The target is a TetR family transcriptional regulator C-terminal domain-containing protein.

Target sequence: MLAFAAHAIGRSAAARIAGHLHADLPGLERAQLMLEELLPLDEDRRVEVDVWLACRVRSRVDESLAELRGTGWAGERHICRLAVASCHDTPSPEIGKEFADAGMERQAARLHVFMDGLTLQTAAYSRNFTRRASAQSSVKSCAC

Starting nanobody binder, numbered sequentially along the chain: EVQLVESGGGLVQAGGSLRLSCVASGITSLGGTMAWYRQPPGNERDWVATILFGYPVSADSVKGRFTVSRDNAKNTLYLQMNSLEPEDTATYYCWDNSNQIWGQGTLVTVSS

Computed backbone of the complex, before any changes:
């Protein structure tokens, strides 16, 4: 049940992110729009975030969810790499591969940690004033 | 050197089907973000479909009719196009985000 919901949400999120990735947009705007799809910025995305957080917590005690947790983490990291690459107008590495440039890989790692914290804050402690500004700050903090 | 070569285009009647192929050479895997785009006559290039995180996804304009897939053994990305309409007439291109390259395109013409 939880795993099925997580895959359905992953497919829906992938479609929206793909739309932004392939849009003719400035690189910073493209990165921001892709990252915003991971945040609970409206009712539908709030449900998505709640399901993902539930999967993470359950996977600590349910080995059947360990693979989903791992593939979920890898997907999130790759979105962060796509965002960093967009900000620098450079190609992104393949899913599961790091940037050759260690500085860009550090940016992606920092962005991923920041997005996890931002997701938790907006889902658990949300107030209207933090959603858009927080997404923009995430992109800027990763540009170094 | 990375190259993308599309094939499978042609003339088809409305309601018909075609399958396009994009053969990639010089790429060790299709694990990067590869996509199909199309350019209708006199218009800009539009995104059609991609595989992202293992999920085949399509633009709203072709959702339910076009399906992207891949065969990693052949380094080939496919686009299955069903229920074709005259508005689907375009040159179809393969795109590889990791290498920032386009194929040369294959023309699809859908007649009424």

Every structure and binding outcome described here is computed rather than measured.

In the starting binder, F53 in CDR2 rests against the target's G75, H78, I79 and I95, and Q100 in CDR3 touches target P91. Do F53L and Q100R together do anything to binding at all?

Prediction: Yes, they strengthen it greatly, and this variant becomes the current lead. L53 keeps the old contacts except I95. R100 forms a salt bridge with target D89 and hydrogen bonds to the backbone of D89 and T90. These polar links may help, but neither change is tested alone.

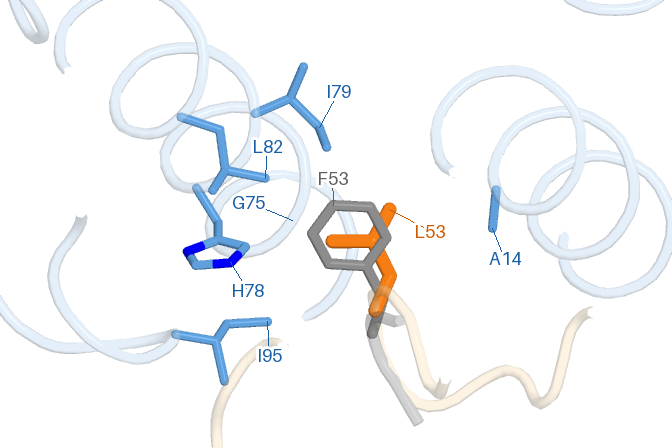
F53L beside target G75, H78, I79 and I95, with the old side chain gray, the new one orange and target residues blue. Each close-up shows one of several predicted models, with close polar atoms joined by dashes; the text goes by what most predictions agree on, which may be fewer bonds.

Binder S29 in CDR1 hydrogen bonds to target E94, while G32 only grazes E94 and I95. Should a variant with S29G and G32S bind worse than the current lead?

Prediction: No, about the same, so the lead stays. G29 loses its hold, but S32 hydrogen bonds to target E94 and the backbone of I95. One anchor may simply replace another.

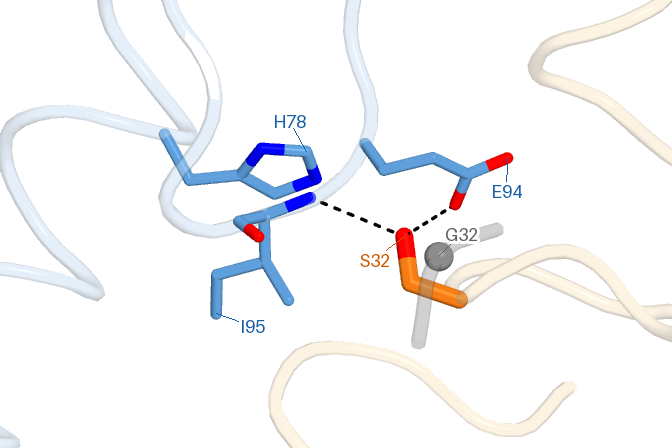
G32S near target H78, E94 and I95.

Binder L53 lies against target G75, H78 and I79, and R100 pairs with target D89. Is the variant with L53N and R100Y worse at binding than the current lead?

Prediction: No, it is equivalent. N53 hydrogen bonds to the target backbone at G75, and Y100 does so at T90 while lying along D89 to P91. These contacts may offset the lost salt bridge and leucine packing.

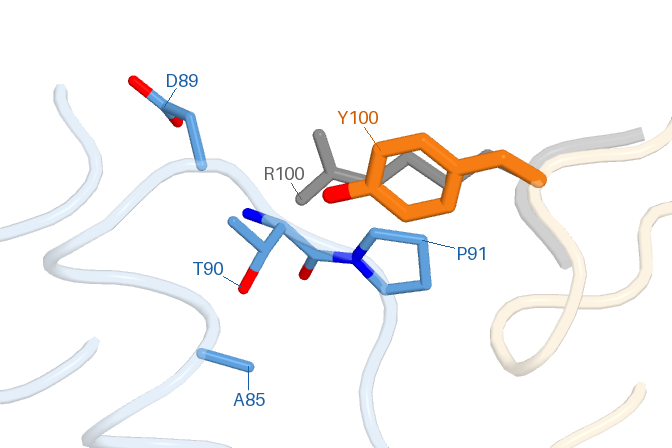
R100Y alongside target D89, T90 and P91.

Say we engineer G31T and R100Y into the binder, where G31 shares a backbone hydrogen bond with target I95 and R100 reaches target D89. Gain, loss, or no real change in binding?

Prediction: No real change. T31 trades the backbone link for a hydrogen bond to target E94, and Y100 again meets T90 and P91. The salt bridge appears replaceable.

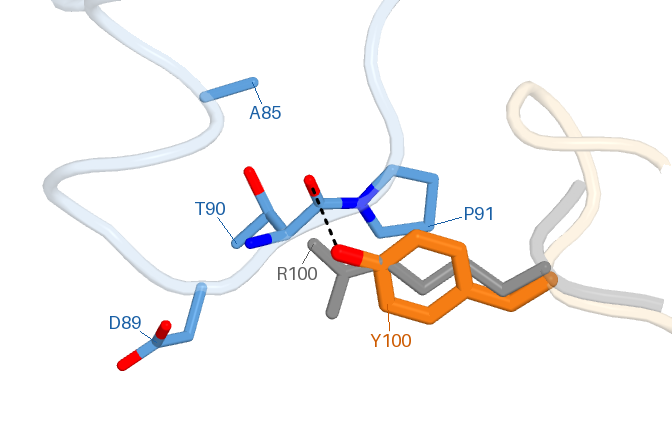
R100Y with target A85, D89, T90 and P91.

Binder S29 bonds to target E94, L53 meets the patch around target G75, and N97 skims target L82, P91 and S92. Do S29N, L53M and N97D affect binding at all?

Prediction: Not really, they are neutral. N29 hardly reaches E94, M53 touches target A14, G75 and I79, and D97 hydrogen bonds to S92. Gains and losses plausibly cancel.

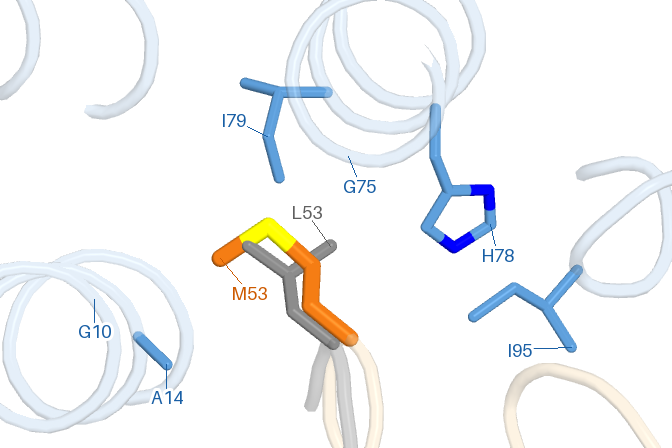
L53M among target A14, G75, H78 and I79.

S29T and L53R replace the binder's serine at target E94 and its leucine against target G75, H78 and I79. Should this variant bind worse than the current lead?

Prediction: Yes, far worse. The model finds no reliable binding arrangement, so contacts cannot explain the result. Arginine's charge may be costly in a partly nonpolar patch, though S29T could contribute.

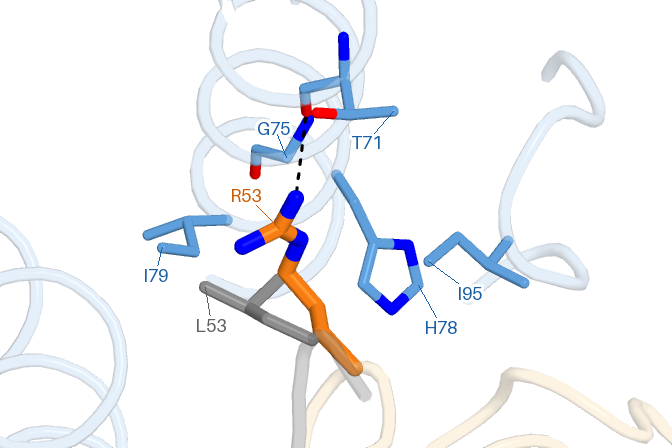
L53R near target T71, G75, H78 and I79.

Binder Y55 hydrogen bonds to target H7 and covers G10, R11 and A14. Binder V57 touches target A14 and A15, and L53 sits by target G75. Is a variant with L53Y, Y55R and V57A worse at binding than the current lead?

Prediction: Yes, it is much worse, again without a trustworthy placement on the target. Possibly arginine is repelled by target R11, while losing the ring and trimming the valine weakens packing on that helix.

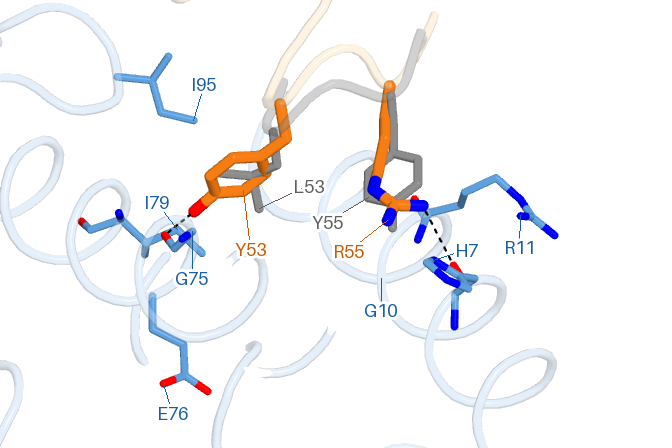
L53Y and Y55R with target H7, R11, G75 and I79.

Say we introduce G32Y, Y55L and N97W. Binder Y55 spans target H7 to A14, while G32 and N97 only brush the target around E94 and S92, respectively. Gain, loss, or no real change?

Prediction: A large loss. L55 retains only target R11, neither new aromatic makes firm contact, and binder S98 loses its hydrogen bond to target S92. Poorer coverage of the helix is a likely contributor.

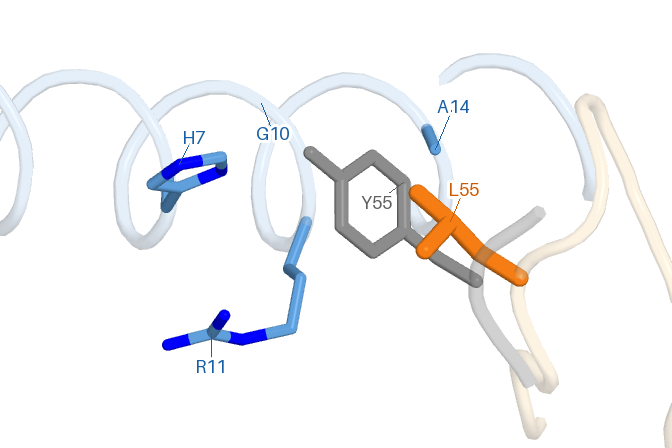
Y55L beside target H7, G10, R11 and A14.

Binder G32 sits loosely by target I95, L53 meets the target's G75 patch, and Y55 lies along its H7 helix. Do G32A, L53V and Y55I do anything to binding?

Prediction: Yes, they weaken it sharply. A32 and V53 both touch I95, and valine keeps leucine's partners, but I55 loses target H7 and G10. This suggests that position 55 needs a broad ring, beyond mere hydrophobicity.

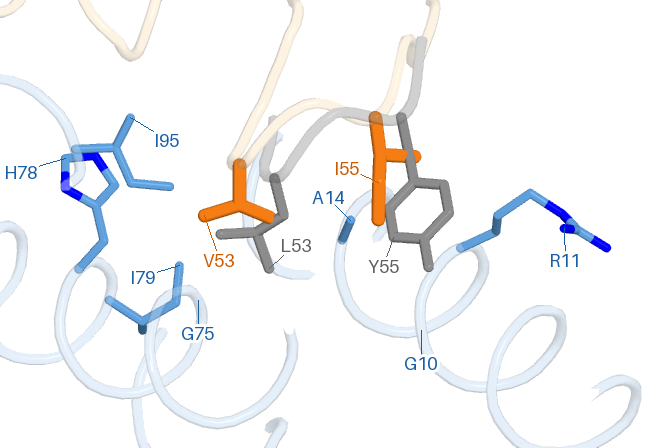
L53V and Y55I near target R11, A14, H78 and I79.

Binder Y55 hydrogen bonds to target H7, V57 touches target A14 and A15, and N99 has no stable partner. Should a variant with Y55F, V57I and N99R bind worse than the current lead?

Prediction: No, it should bind better, and it becomes the current lead. F55 lies against target H7, G10, R11 and A14, so the hydroxyl seems dispensable. I57 extends to target A18, R99 forms a salt bridge with target E94, and binder T50 gains a hydrogen bond to target H22. Fuller packing, charge pairing or both could explain the gain.

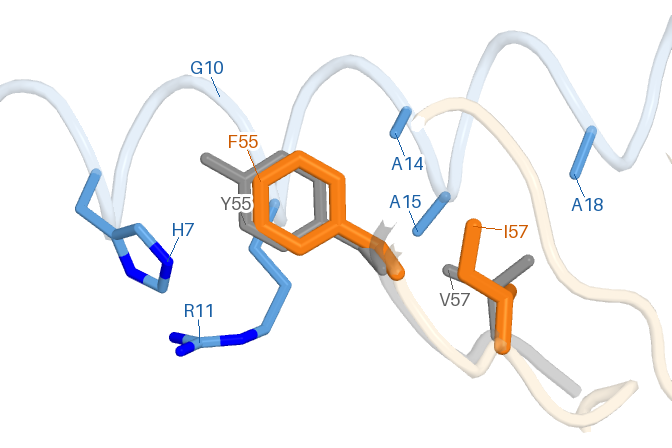
Y55F and V57I along target H7, R11, A14, A15 and A18.

In this lead, binder N97 hydrogen bonds to target S92, and G32 grazes target E94 and I95. Is the variant with G32A and N97R worse at binding?

Prediction: Yes, it is worse. A32 settles against E94 and I95, but R97 turns to target L21, bonding to its backbone, and binder T50 loses its hydrogen bond to target H22. The long arginine may disturb this polar neighborhood.

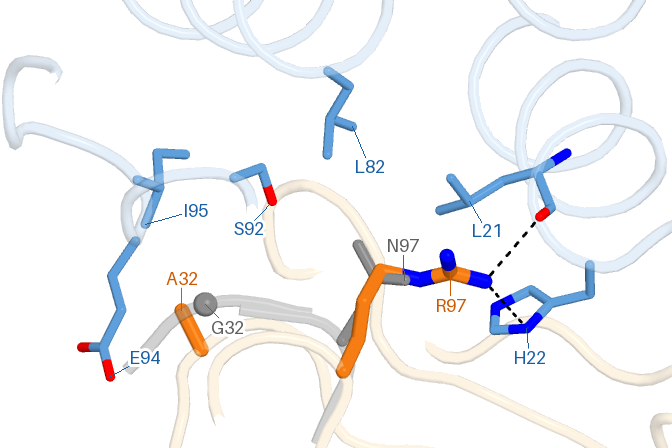
N97R and G32A with target L21, H22, S92 and E94.

Say we make T33D and S98N. Binder T33 has only faint contact with target L21, H22 and H78, as does S98 with the target loop from P91 to E94. Gain, loss, or no real change?

Prediction: Gain, and both changes join the current lead. D33 hydrogen bonds to H78. N98 hydrogen bonds to S92, including backbone to backbone, bonds to the backbone of P93 and leans on E94. Turning loose contacts into directed bonds probably helps, though the credit cannot be divided.

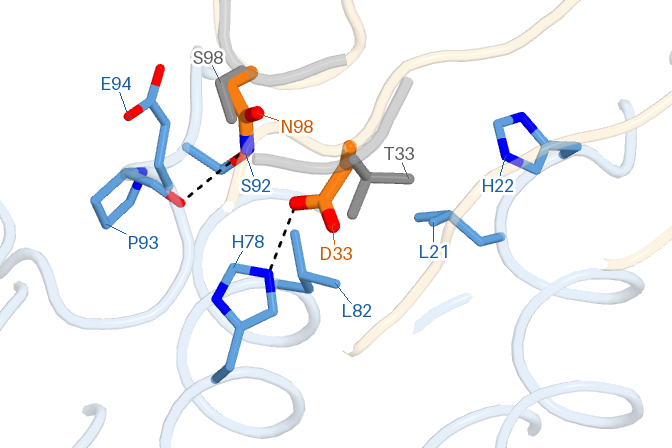
S98N and T33D near target H78, S92, P93 and E94.

Binder G32 now skims only target E94, and R100 holds target D89 and T90. Do G32A and R100T have any effect on binding?

Prediction: Not really, the pair is neutral. A32 touches E94, and T100 touches target P91 with no salt bridge. Alanine seems tolerable at 32, which points toward N97R as the cause of the earlier loss with that pair.

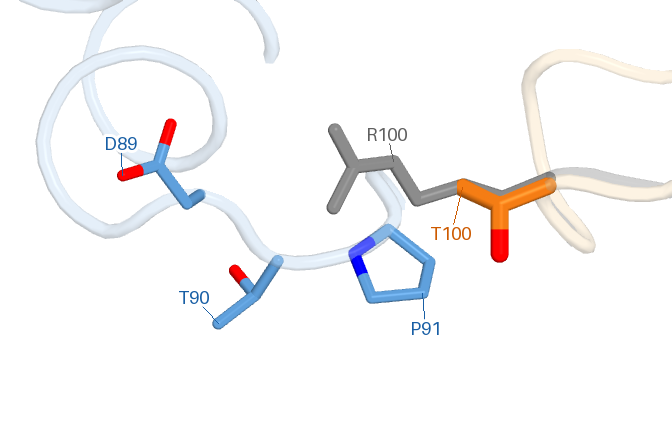
R100T beside target D89, T90 and P91.

Binder F55 covers target H7, G10, R11 and A14, while N98 bonds to target S92 and P93. Should the variant with F55Q and N98Y bind worse than the current lead?

Prediction: Yes, worse than the lead. Q55 gives up H7 and G10, and Y98 lies on the loop without hydrogen bonding to it. Either loss could account for the decline.

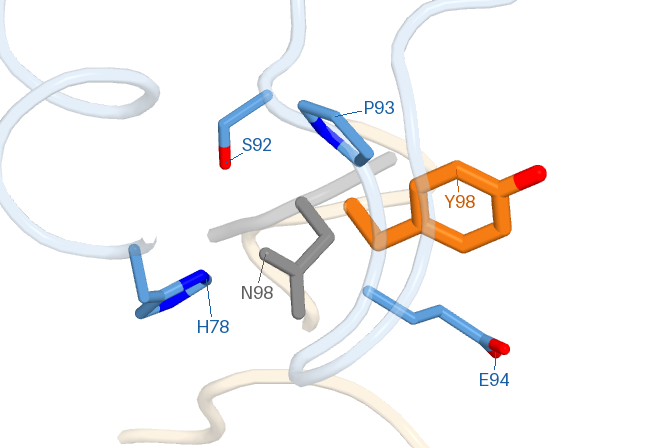
N98Y alongside target S92, P93 and E94.

Binder S29 bonds to target E94, I57 meets target A14, A15 and A18, and N98 grips the target's S92 loop. Is a variant with S29H, I57W and N98H a worse binder than the current lead?

Prediction: Yes, by a wide margin. H29 keeps the E94 bond, but H98 hydrogen bonds only to the S92 backbone. W57 adds target R11, while binder F55 loses target H7 and G10 and binder L52 loses A14. The bulky tryptophan may lift its neighbors off the helix.

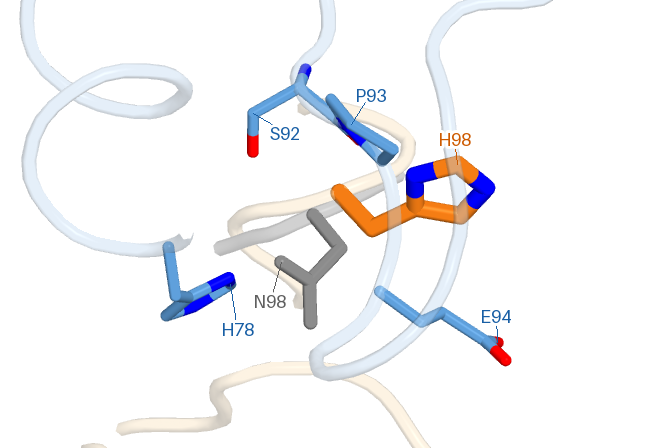
N98H with target H78, S92, P93 and E94.

Say we build in L53Y, N97I and R99H. Binder L53 occupies the target's G75 patch, N97 brushes target L21, H22, L82 and S92, and R99 pairs with target E94. Gain, loss, or no real change?

Prediction: No real change. Y53 hydrogen bonds to the target backbone at T71 and G75, I97 rests on L21 and H22, and H99 hydrogen bonds to E94. These may compensate for the lost salt bridge. Since tyrosine fits here, the earlier setback involving L53Y more likely reflects Y55R or V57A.

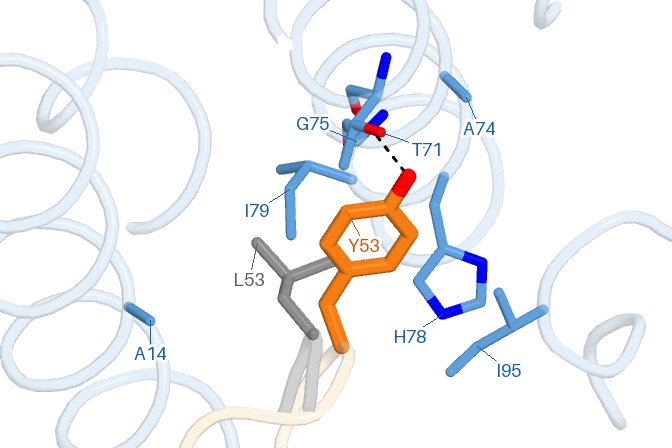
L53Y among target T71, A74, G75, H78 and I95.

Binder T50 touches and hydrogen bonds to target H22, and R100 pairs with target D89. Do T50I and R100I alter binding at all?

Prediction: Yes, they weaken it. I50 makes only glancing contacts, binder W47 loses target G19, and I100 touches just target P91. Other variants give up R100 without penalty, so replacing the small, polar threonine is the likelier cause.

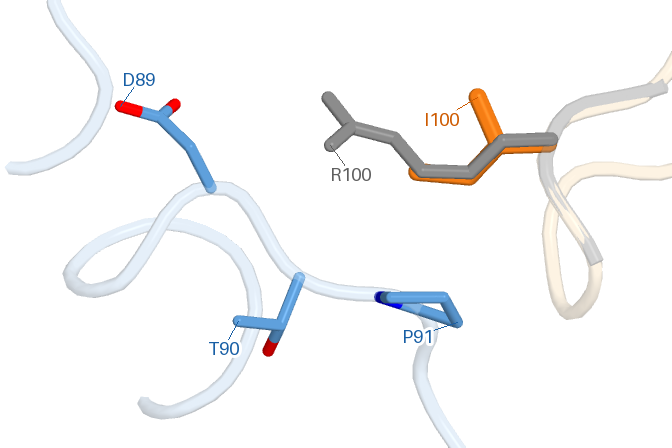
R100I near target D89, T90 and P91.

Binder S29 hydrogen bonds to target E94, and R100 engages target D89 and T90. Should a variant with S29R and R100H bind worse than the current lead?

Prediction: No, about the same, and the lead stays. R29 finds no lasting partner, while H100 rests against target T90 and P91. Neither original side chain appears essential.

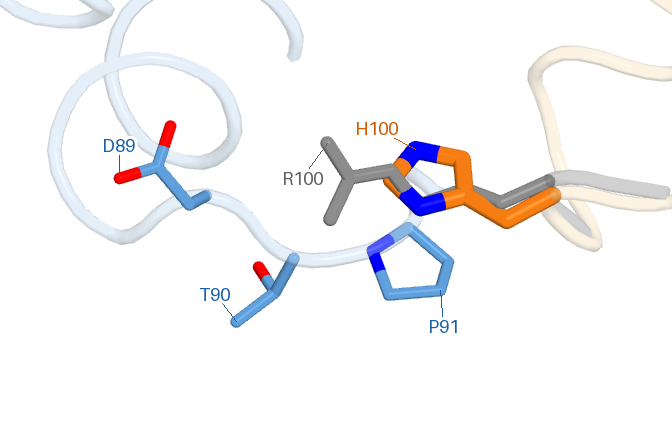
R100H beside target D89, T90 and P91.

The best design overall carries T33D, F53L, Y55F, V57I, S98N, N99R and Q100R. Its interface is modelled with confidence, and it is predicted to bind far better than the starting nanobody.

Final sequence: EVQLVESGGGLVQAGGSLRLSCVASGITSLGGDMAWYRQPPGNERDWVATILLGFPISADSVKGRFTVSRDNAKNTLYLQMNSLEPEDTATYYCWDNNRRIWGQGTLVTVSS

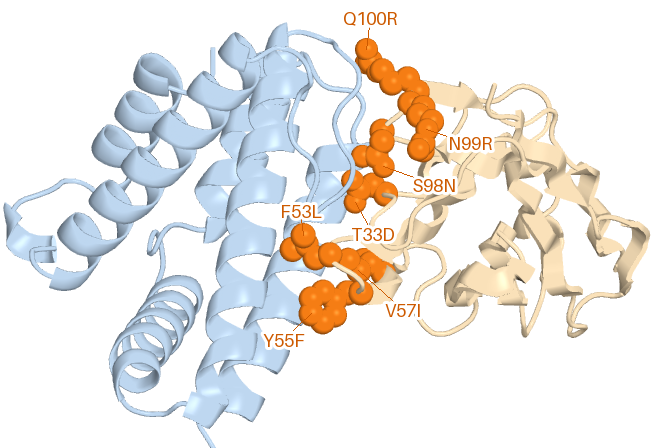
The final complex, with the target pale blue, the binder pale orange and side chains that differ from the start as orange spheres.

The predictions favor a binder that covers the target helix from H7 to A18 with a close-fitting nonpolar surface: L52, an aromatic ring at 55 and a medium branched side chain at 57. Beside these, binder Y37, W47 and a small, polar T50 surround target H22. They also favor polar partners elsewhere: binder D33 for target H78, N98 for the target's S92 loop, and arginines at 99 and 100 for target E94 and D89. Binder positions 29, 53 and 100 accept several kinds of side chain.

The clearest thing to avoid is losing the ring at binder position 55, since every variant without it is predicted to bind worse. The predictions also caution against tryptophan at 57, arginine at 53 or 97, isoleucine at 50 and rings at 98, although each of these appears only in company with other changes.